Antibody replacements against a helix-turn-helix protein from Eubacteriales

A lone histidine sits in a loop at the site examined here, among helices bearing glutamates and phenylalanines. The target was a helix-turn-helix domain-containing protein from Eubacteriales, possibly a single domain of it, and the binder was an antibody Fv. All structures and outcomes below are unverified predictions from a model, not measurements.

Target sequence: MSFGSILKELRKANHITQGELAEFLKVSRPTIAGYETKDKQPDFEKLIKLSEFFNVSIDYLITGDSFGKSNPNLTETNQKIYSDYELEHSLMRQFIKLSYESRVDLIELAKVLQLRDKMHEPNL

Starting antibody: VH: QVQLQQSGAELVKPGASVKISCKASGVSITNSFMNWVKQRPGKGLEWIGQILALFDKRNYNGKFKGKATLTADKSSSTAYMQLSSLSSEDSAVYFCAREQIYGKRKWMAYWGQGTSVTVSS VL: DIQMTQTTSSLSASLGDRVTISCRASQDVSNYLNWYQQKPDGTVKLLIYYASNLHSGVPSRFSGSGSGTDYSLTISNLEQEDIATYFCQQDYDLTSTFGGGTKLEIK

This is the structural model for those sequences.
Amino acid sequence: MSFGSILKELRKANHITQGELAEFLKVSRPTIAGYETKDKQPDFEKLIKLSEFFNVSIDYLITGDSFGKSNPNLTETNQKIYSDYELEHSLMRQFIKLSYESRVDLIELAKVLQLRDKMHEPNL
Amino acid sequence: QVQLQQSGAELVKPGASVKISCKASGVSITNSFMNWVKQRPGKGLEWIGQILALFDKRNYNGKFKGKATLTADKSSSTAYMQLSSLSSEDSAVYFCAREQIYGKRKWMAYWGQGTSVTVSS
Amino acid sequence: DIQMTQTTSSLSASLGDRVTISCRASQDVSNYLNWYQQKPDGTVKLLIYYASNLHSGVPSRFSGSGSGTDYSLTISNLEQEDIATYFCQQDYDLTSTFGGGTKLEIK
Repeated sequence: MSFGSILKELRKANHITQGELAEFLKVSRPTIAGYETKDKQPDFEKLIKLSEFFNVSIDYLITGDSFGKSNPNLTETNQKIYSDYELEHSLMRQFIKLSYESRVDLIELAKVLQLRDKMHEPNL
Repeated sequence: QVQLQQSGAELVKPGASVKISCKASGVSITNSFMNWVKQRPGKGLEWIGQILALFDKRNYNGKFKGKATLTADKSSSTAYMQLSSLSSEDSAVYFCAREQIYGKRKWMAYWGQGTSVTVSS
Repeated sequence: DIQMTQTTSSLSASLGDRVTISCRASQDVSNYLNWYQQKPDGTVKLLIYYASNLHSGVPSRFSGSGSGTDYSLTISNLEQEDIATYFCQQDYDLTSTFGGGTKLEIK
């Protein structure tokens, strides 16, 4: 399955028009039509918004085949992987709201935390 | 945790209007449908309609078009239902219920406690 | 509108029994069917979503089955706390509809 066909199925099942979805993603309606019929793919920000709104994993949006089910009763292994995706989603939502300067600062903080994590690991 | 708190019981006269509130805590009301359901005494559940504040989108059961008006206030996380031109058939308990979406599937995962409306002369 | 029919409006059963509650749709709803429990105090809770999936925190003695137009809720090992009215609901169509409900009593 393609992203376009999955998006169309999700949109129709939830009774959402292309125009409404365009407003949500802040794109034109022809852009939504391009996603659905022409194998055009949105950027990560839009994928995250779609994943959160429809409550499906990004891998389901892209492939139509879910390594974790789009369903709240995931297995323990799938729940851990899904929880990691939730952390990534949360980070990106906050990151896209930041100024350029603040985004740079956040990246530098992440580098500092990576050094801290290395200090807690025994030398291998 | 998600909790839906509805306004208290209403006693109203025929022909009047009433506005019921449903305040969500632990979640924003913006990105999910808030549903409204009617239950007359000793009867089943009847779906009135839903609102999705994100798109200012409303879907009504045709039976309640012109009777019910759904609104939402994002800043207070509160959904509202106004019932107009009240008659004895509008005497019921009214529930709000927040929808959970998973892909193409949806269900009403969280329910308010209900608001009793009694229409009497 | 899609009509949902629960032909049994009231059931009596004994503790420990297996009870089956039926729901029929006027057209194929493709498993877009949910089950709700309303306790005597009026509290409503989700039990089953998408025909057969158990909602989190619901006891495993509850199960859903069916497809197309015919769906069932089964309660095994009936307990006192299962005294309630059970409603099916379709979410296939834009206008959602509920069954008339089946009231379950313990004799």

Antibody residues carry H: for the heavy chain or L: for the light chain and are numbered sequentially along each. Unprefixed residues, such as the histidine H15, belong to the target. Each trial was built on the running best and compared with it. The starting antibody had no reliable placement on the target.

Trial 1. H:F55E/H:I101Q put polar side chains in place of hydrophobic ones in CDR-H2 and CDR-H3, neither of which had a known contact. The variant was inferior by the score. Its placement remained uncertain, so lost hydrophobic surface was only a possible cause.

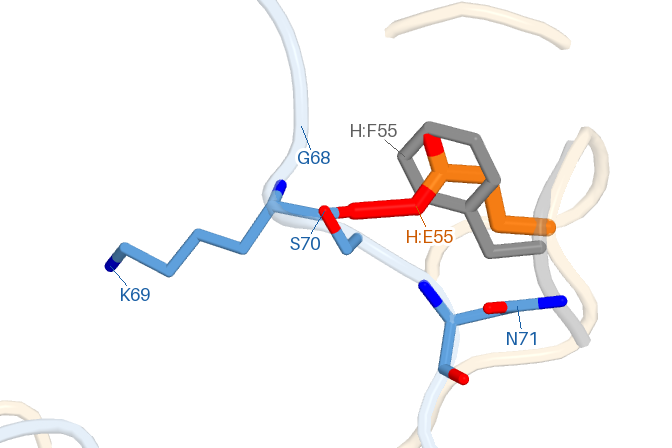
H:F55E near target G68, K69, S70 and N71, with the old side chain gray, the new one orange and the target blue. In every panel, a dashed line is a polar contact in that particular model; a bond that most other predictions lack is treated as absent in the text.

Trial 2. H:K57E reversed a charge in CDR-H2, where the lysine had no assignable partner. By the score, the result was inferior. The model again settled on no arrangement, though an added acid might suit a glutamate-bearing surface poorly.

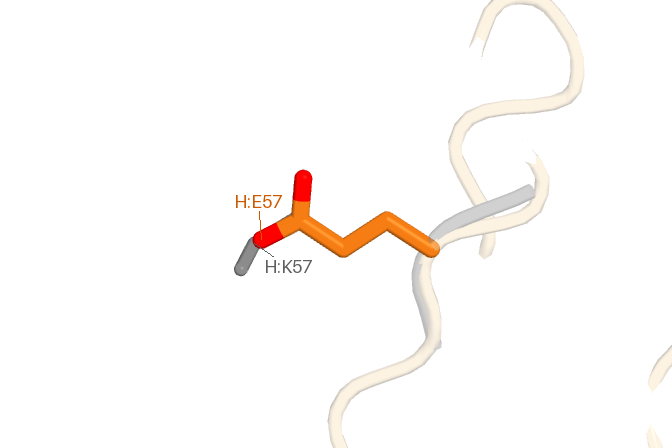
H:K57E, with no target residue close enough to draw.

Trial 3. H:L52I/H:Y102D/H:K104I/H:R105K changed one CDR-H2 residue and three in CDR-H3, all without established contacts. The score was essentially unchanged, and the start remained the running best. With the antibody still unplaced, harmless replacements could not be told from ones that cancelled out.

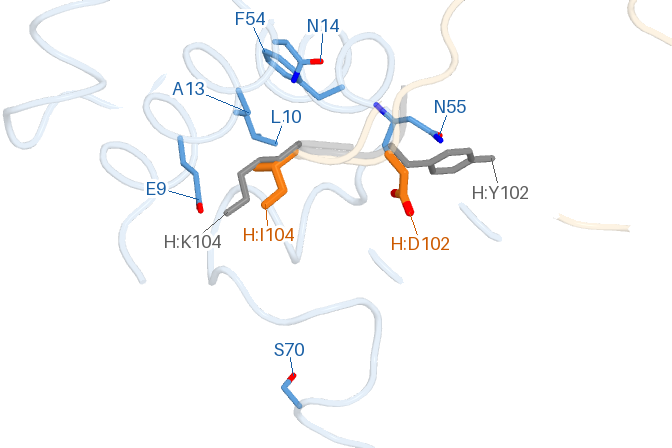
H:K104I and H:Y102D, with target E9, L10, A13, N14, F54 and N55.

Trial 4. H:Y102F/H:K104Y removed a hydroxyl and traded a charge for a ring in CDR-H3, where the original partners were unknown. This pair proved inferior by the score. No dependable interface emerged to show which replacement mattered.

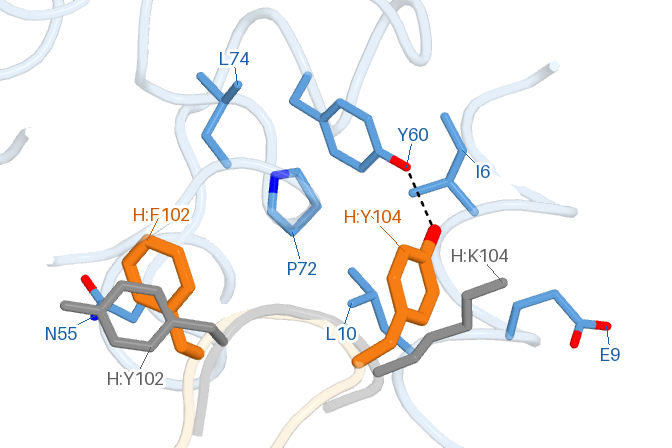
H:K104Y and H:Y102F, with target E9, L10, N55 and Y60.

Trial 5. H:K104R gave the same unplaced lysine's position a broader, still positive tip. The score rated it inferior. There were no trustworthy contacts to consult, but charge alone apparently did not make arginine an adequate substitute.

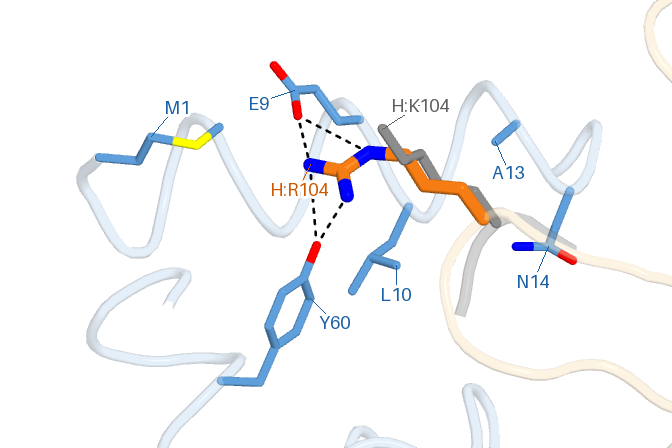
H:K104R, with target E9, L10, A13 and N14.

Trial 6. H:K104W exchanged that lysine, still without a known partner, for a large aromatic side chain. It was inferior by the score, and the complex stayed ill-defined. Arginine, tyrosine and tryptophan all end more bulkily than lysine, a tentative hint that the position preferred something slimmer.

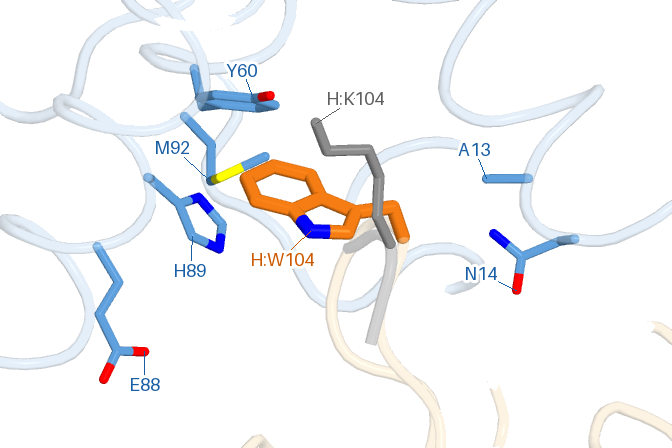
H:K104W, with target A13, N14, Y60, E88 and H89.

Trial 7. L:Y49R replaced a framework tyrosine next to CDR-L2, for which no contact could be assigned. The variant was superior by the score and became the running best. The antibody now had a credible placement, with L:R49 just grazing N78 and Y82. Such faint contacts did not explain the gain, which may have been indirect.

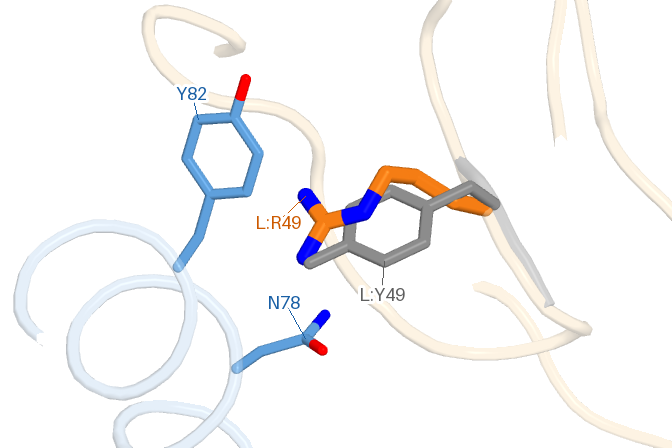
L:Y49R, with target N78 and Y82.

Trial 8. H:Y102Q replaced a CDR-H3 ring that lay against N55 and Y85. This too was superior by the score, and it was carried forward. The antibody shifted, H:Q102 rested on P72, and L:N53 lost its packing against N78. A slimmer, flexible amide may have let the loop settle more comfortably.

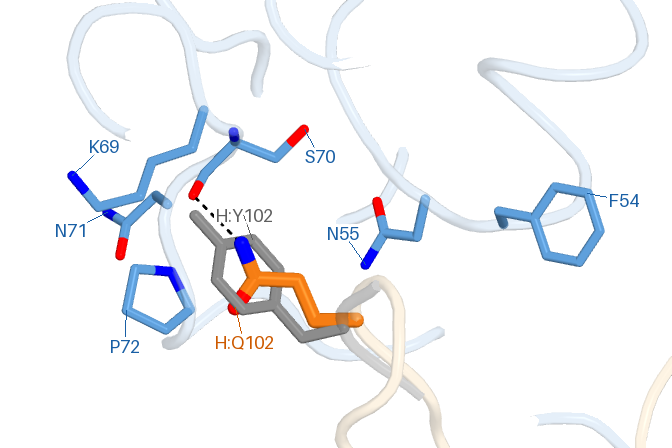
H:Y102Q, with target F54, N55, N71 and P72.

Trial 9. H:E99Q/H:Q102Y/H:K104L/L:L94T altered CDR-H3 and CDR-L3. Beforehand, H:E99 had no lasting contact, H:Q102 lay on P72, H:K104 on A13 and L:L94 on H15. The combination was far inferior by the score, and the model could no longer place the antibody reliably. Tyrosine at H:102 had allowed a placement in trial 7, so at least one of the other replacements probably contributed.

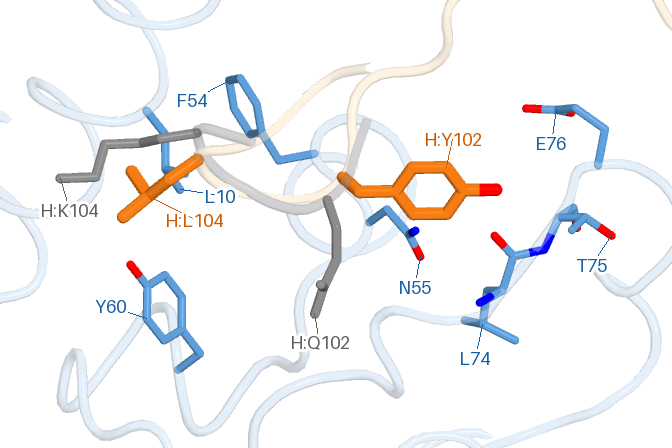
H:Q102Y and H:K104L, with target L10, F54, N55 and Y60.

Trial 10. L:H55A trimmed a CDR-L2 histidine that only brushed T75. The score hardly moved, and the running best stood. The alanine had no consistent partner and the antibody shifted, suggesting that the original touch was worth little.

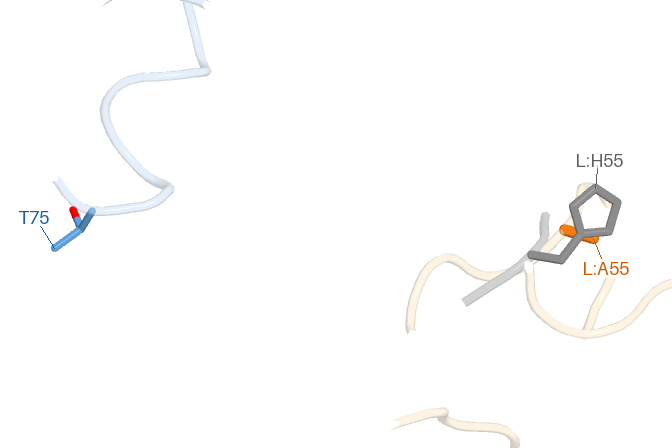
L:H55A, with target T75.

Trial 11. H:Y110T shortened a CDR-H3 tyrosine that also made only glancing contact with T75. The variant was about level by the score and was not kept. The threonine found no steady partner as the antibody moved, another sign that T75 was peripheral.

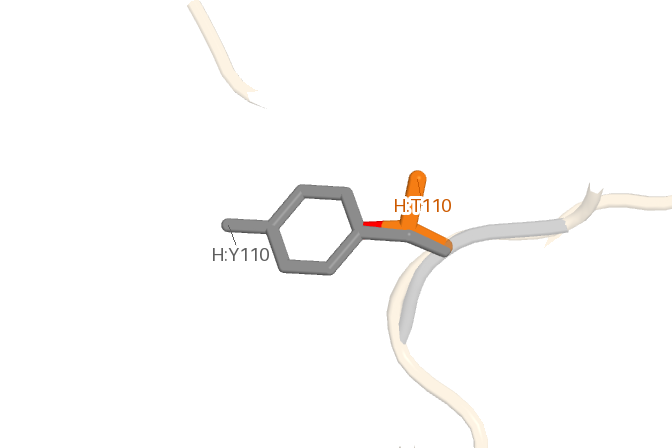
H:Y110T, with no target residue near enough to appear.

Trial 12. H:Q100I put a branched hydrophobic side chain in place of a CDR-H3 glutamine that skimmed L74. By the score it was neither superior nor inferior, and the glutamine stayed. The isoleucine skimmed N55 instead, probably burying too little surface to matter.

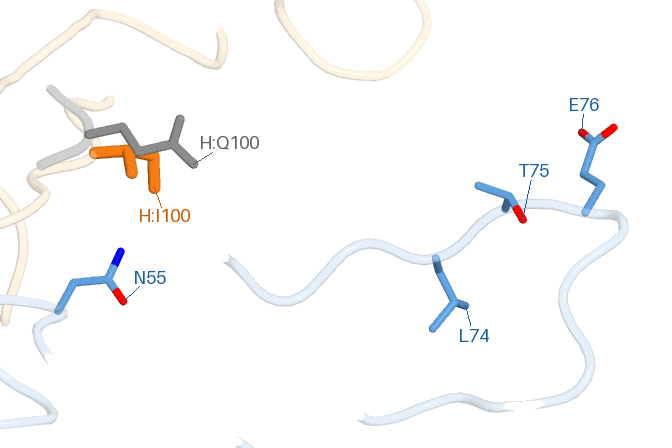
H:Q100I, with target N55, L74, T75 and E76.

Trial 13. H:A53P/L:S30N/L:Y92K/L:L94I spanned CDR-H2, CDR-L1 and CDR-L3. Only L:L94 had a steady contact, against H15. The set was superior by the score and became the running best. The antibody shifted, L:I94 still lay against H15, and the other three remained without stable partners. These contacts did not explain the gain. Altered loop shape was a possibility, but no single replacement could be credited.

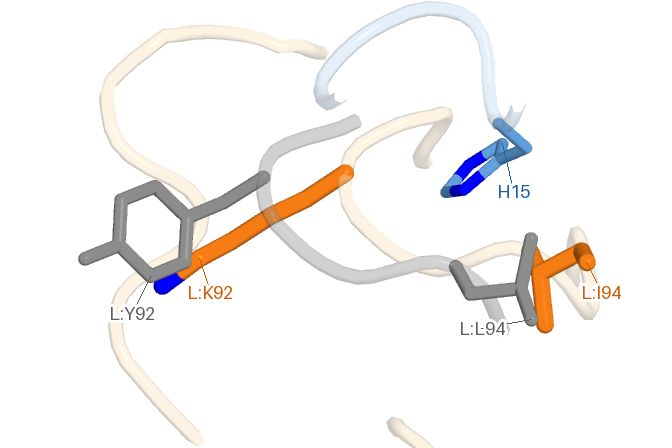
L:L94I and L:Y92K, with target H15.

Trial 14. H:L54P/H:F55I changed neighbours in CDR-H2, where the leucine packed against F24 and the phenylalanine covered I16, E20, E23 and F24. The pair was superior by the score and was adopted. H:P54 kept F24, while H:I55 kept all but I16. As the antibody shifted, H:L52 and H:I101 both gained packing on F53, and H:Q102 gained a hydrogen bond to the N55 backbone. Together, the smaller side chains may have let both loops sit closer.

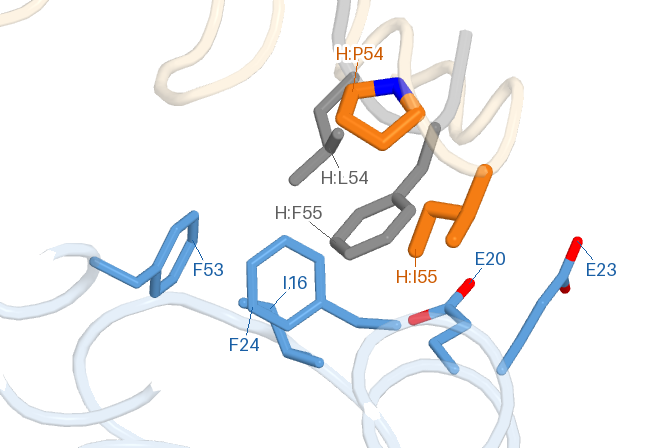
H:F55I and H:L54P, with target I16, E20, E23, F24 and F53.

Trial 15. H:T30I/H:Q100I introduced two isoleucines, replacing a CDR-H1 threonine that brushed F24 and a CDR-H3 glutamine by then without a steady partner. The score stayed much the same, so neither was kept. In a shifted complex, H:I30 packed on E52 and H:I100 grazed N55, but H:P54 left F24. The gains and the loss may have balanced.

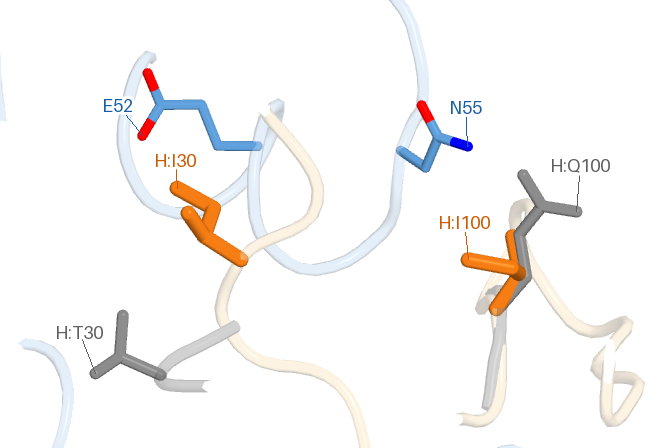
H:T30I and H:Q100I, with target E52 and N55.

Trial 16. H:P54S/H:G103S placed serines in CDR-H2 and CDR-H3. The proline had packed on F24, and the glycine's backbone had hydrogen-bonded to N14 and to the backbone of F54. By the score, this variant was far inferior. The antibody shifted, leaving H:S54 faintly touching F53 and H:S103 bonded to Y60 instead. H:I55 traded E20 and E23 for I16 and F53, and H:I101 lost its backbone bond to N55. A side chain at H:103 may have blocked close backbone pairing, although the loss of proline could also have been responsible.

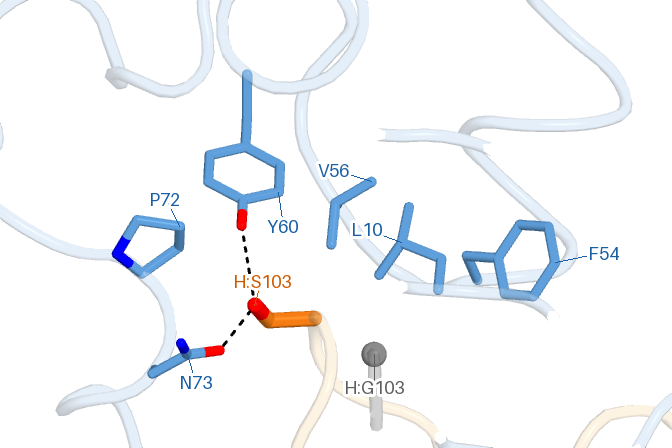
H:G103S, with target L10, F54, V56 and Y60.

The overall best was the design from trial 14, carrying H:A53P/H:L54P/H:F55I/H:Y102Q and L:S30N/L:Y49R/L:Y92K/L:L94I. It was far superior to the start by the score, and its predicted interface was moderately confident.

Final antibody: VH: QVQLQQSGAELVKPGASVKISCKASGVSITNSFMNWVKQRPGKGLEWIGQILPPIDKRNYNGKFKGKATLTADKSSSTAYMQLSSLSSEDSAVYFCAREQIQGKRKWMAYWGQGTSVTVSS VL: DIQMTQTTSSLSASLGDRVTISCRASQDVNNYLNWYQQKPDGTVKLLIRYASNLHSGVPSRFSGSGSGTDYSLTISNLEQEDIATYFCQQDKDITSTFGGGTKLEIK

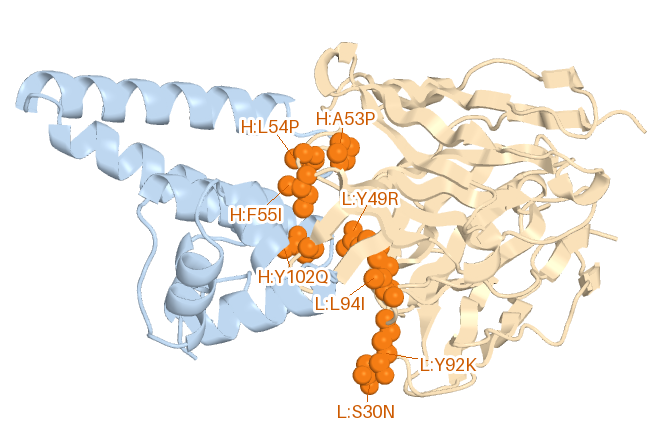
The whole final complex, with the target pale blue, the antibody pale orange and side chains differing from the start as orange spheres.

Against this target, the predictions favored compact hydrophobic side chains over the phenylalanines. H:L52 packed on F53, H:P54 on F24, H:I55 on E20, E23 and F24, and H:I101 on F53 and F54. They also favored close backbone hydrogen bonding from CDR-H3, with glycine at H:103 meeting N14 and F54, the H:I101 backbone meeting N55, and glutamine at H:102 adding further bonds to N55.

Lysines suited the acidic helices in the model. H:K57 formed a salt bridge with E20 and bonded to the H15 backbone, H:K104 lay along L10 and A13 and paired with E9, and H:K106 bonded to the A13 backbone. H15 itself received backbone hydrogen bonds from L:K92 and L:I94, along with packing from the isoleucine. Arginine at L:49 was favored too, although it was not among the final interface contacts.

The predictions argued against an acid at H:57 and against arginine or tryptophan at H:104, though those were tested before the antibody had a reliable placement. Less directly, because the replacements came in groups, they discouraged a side chain at H:103 and polar residues at H:54, H:55, H:101 or L:94. Adjusting the faint contacts near L74 and T75 offered no predicted benefit.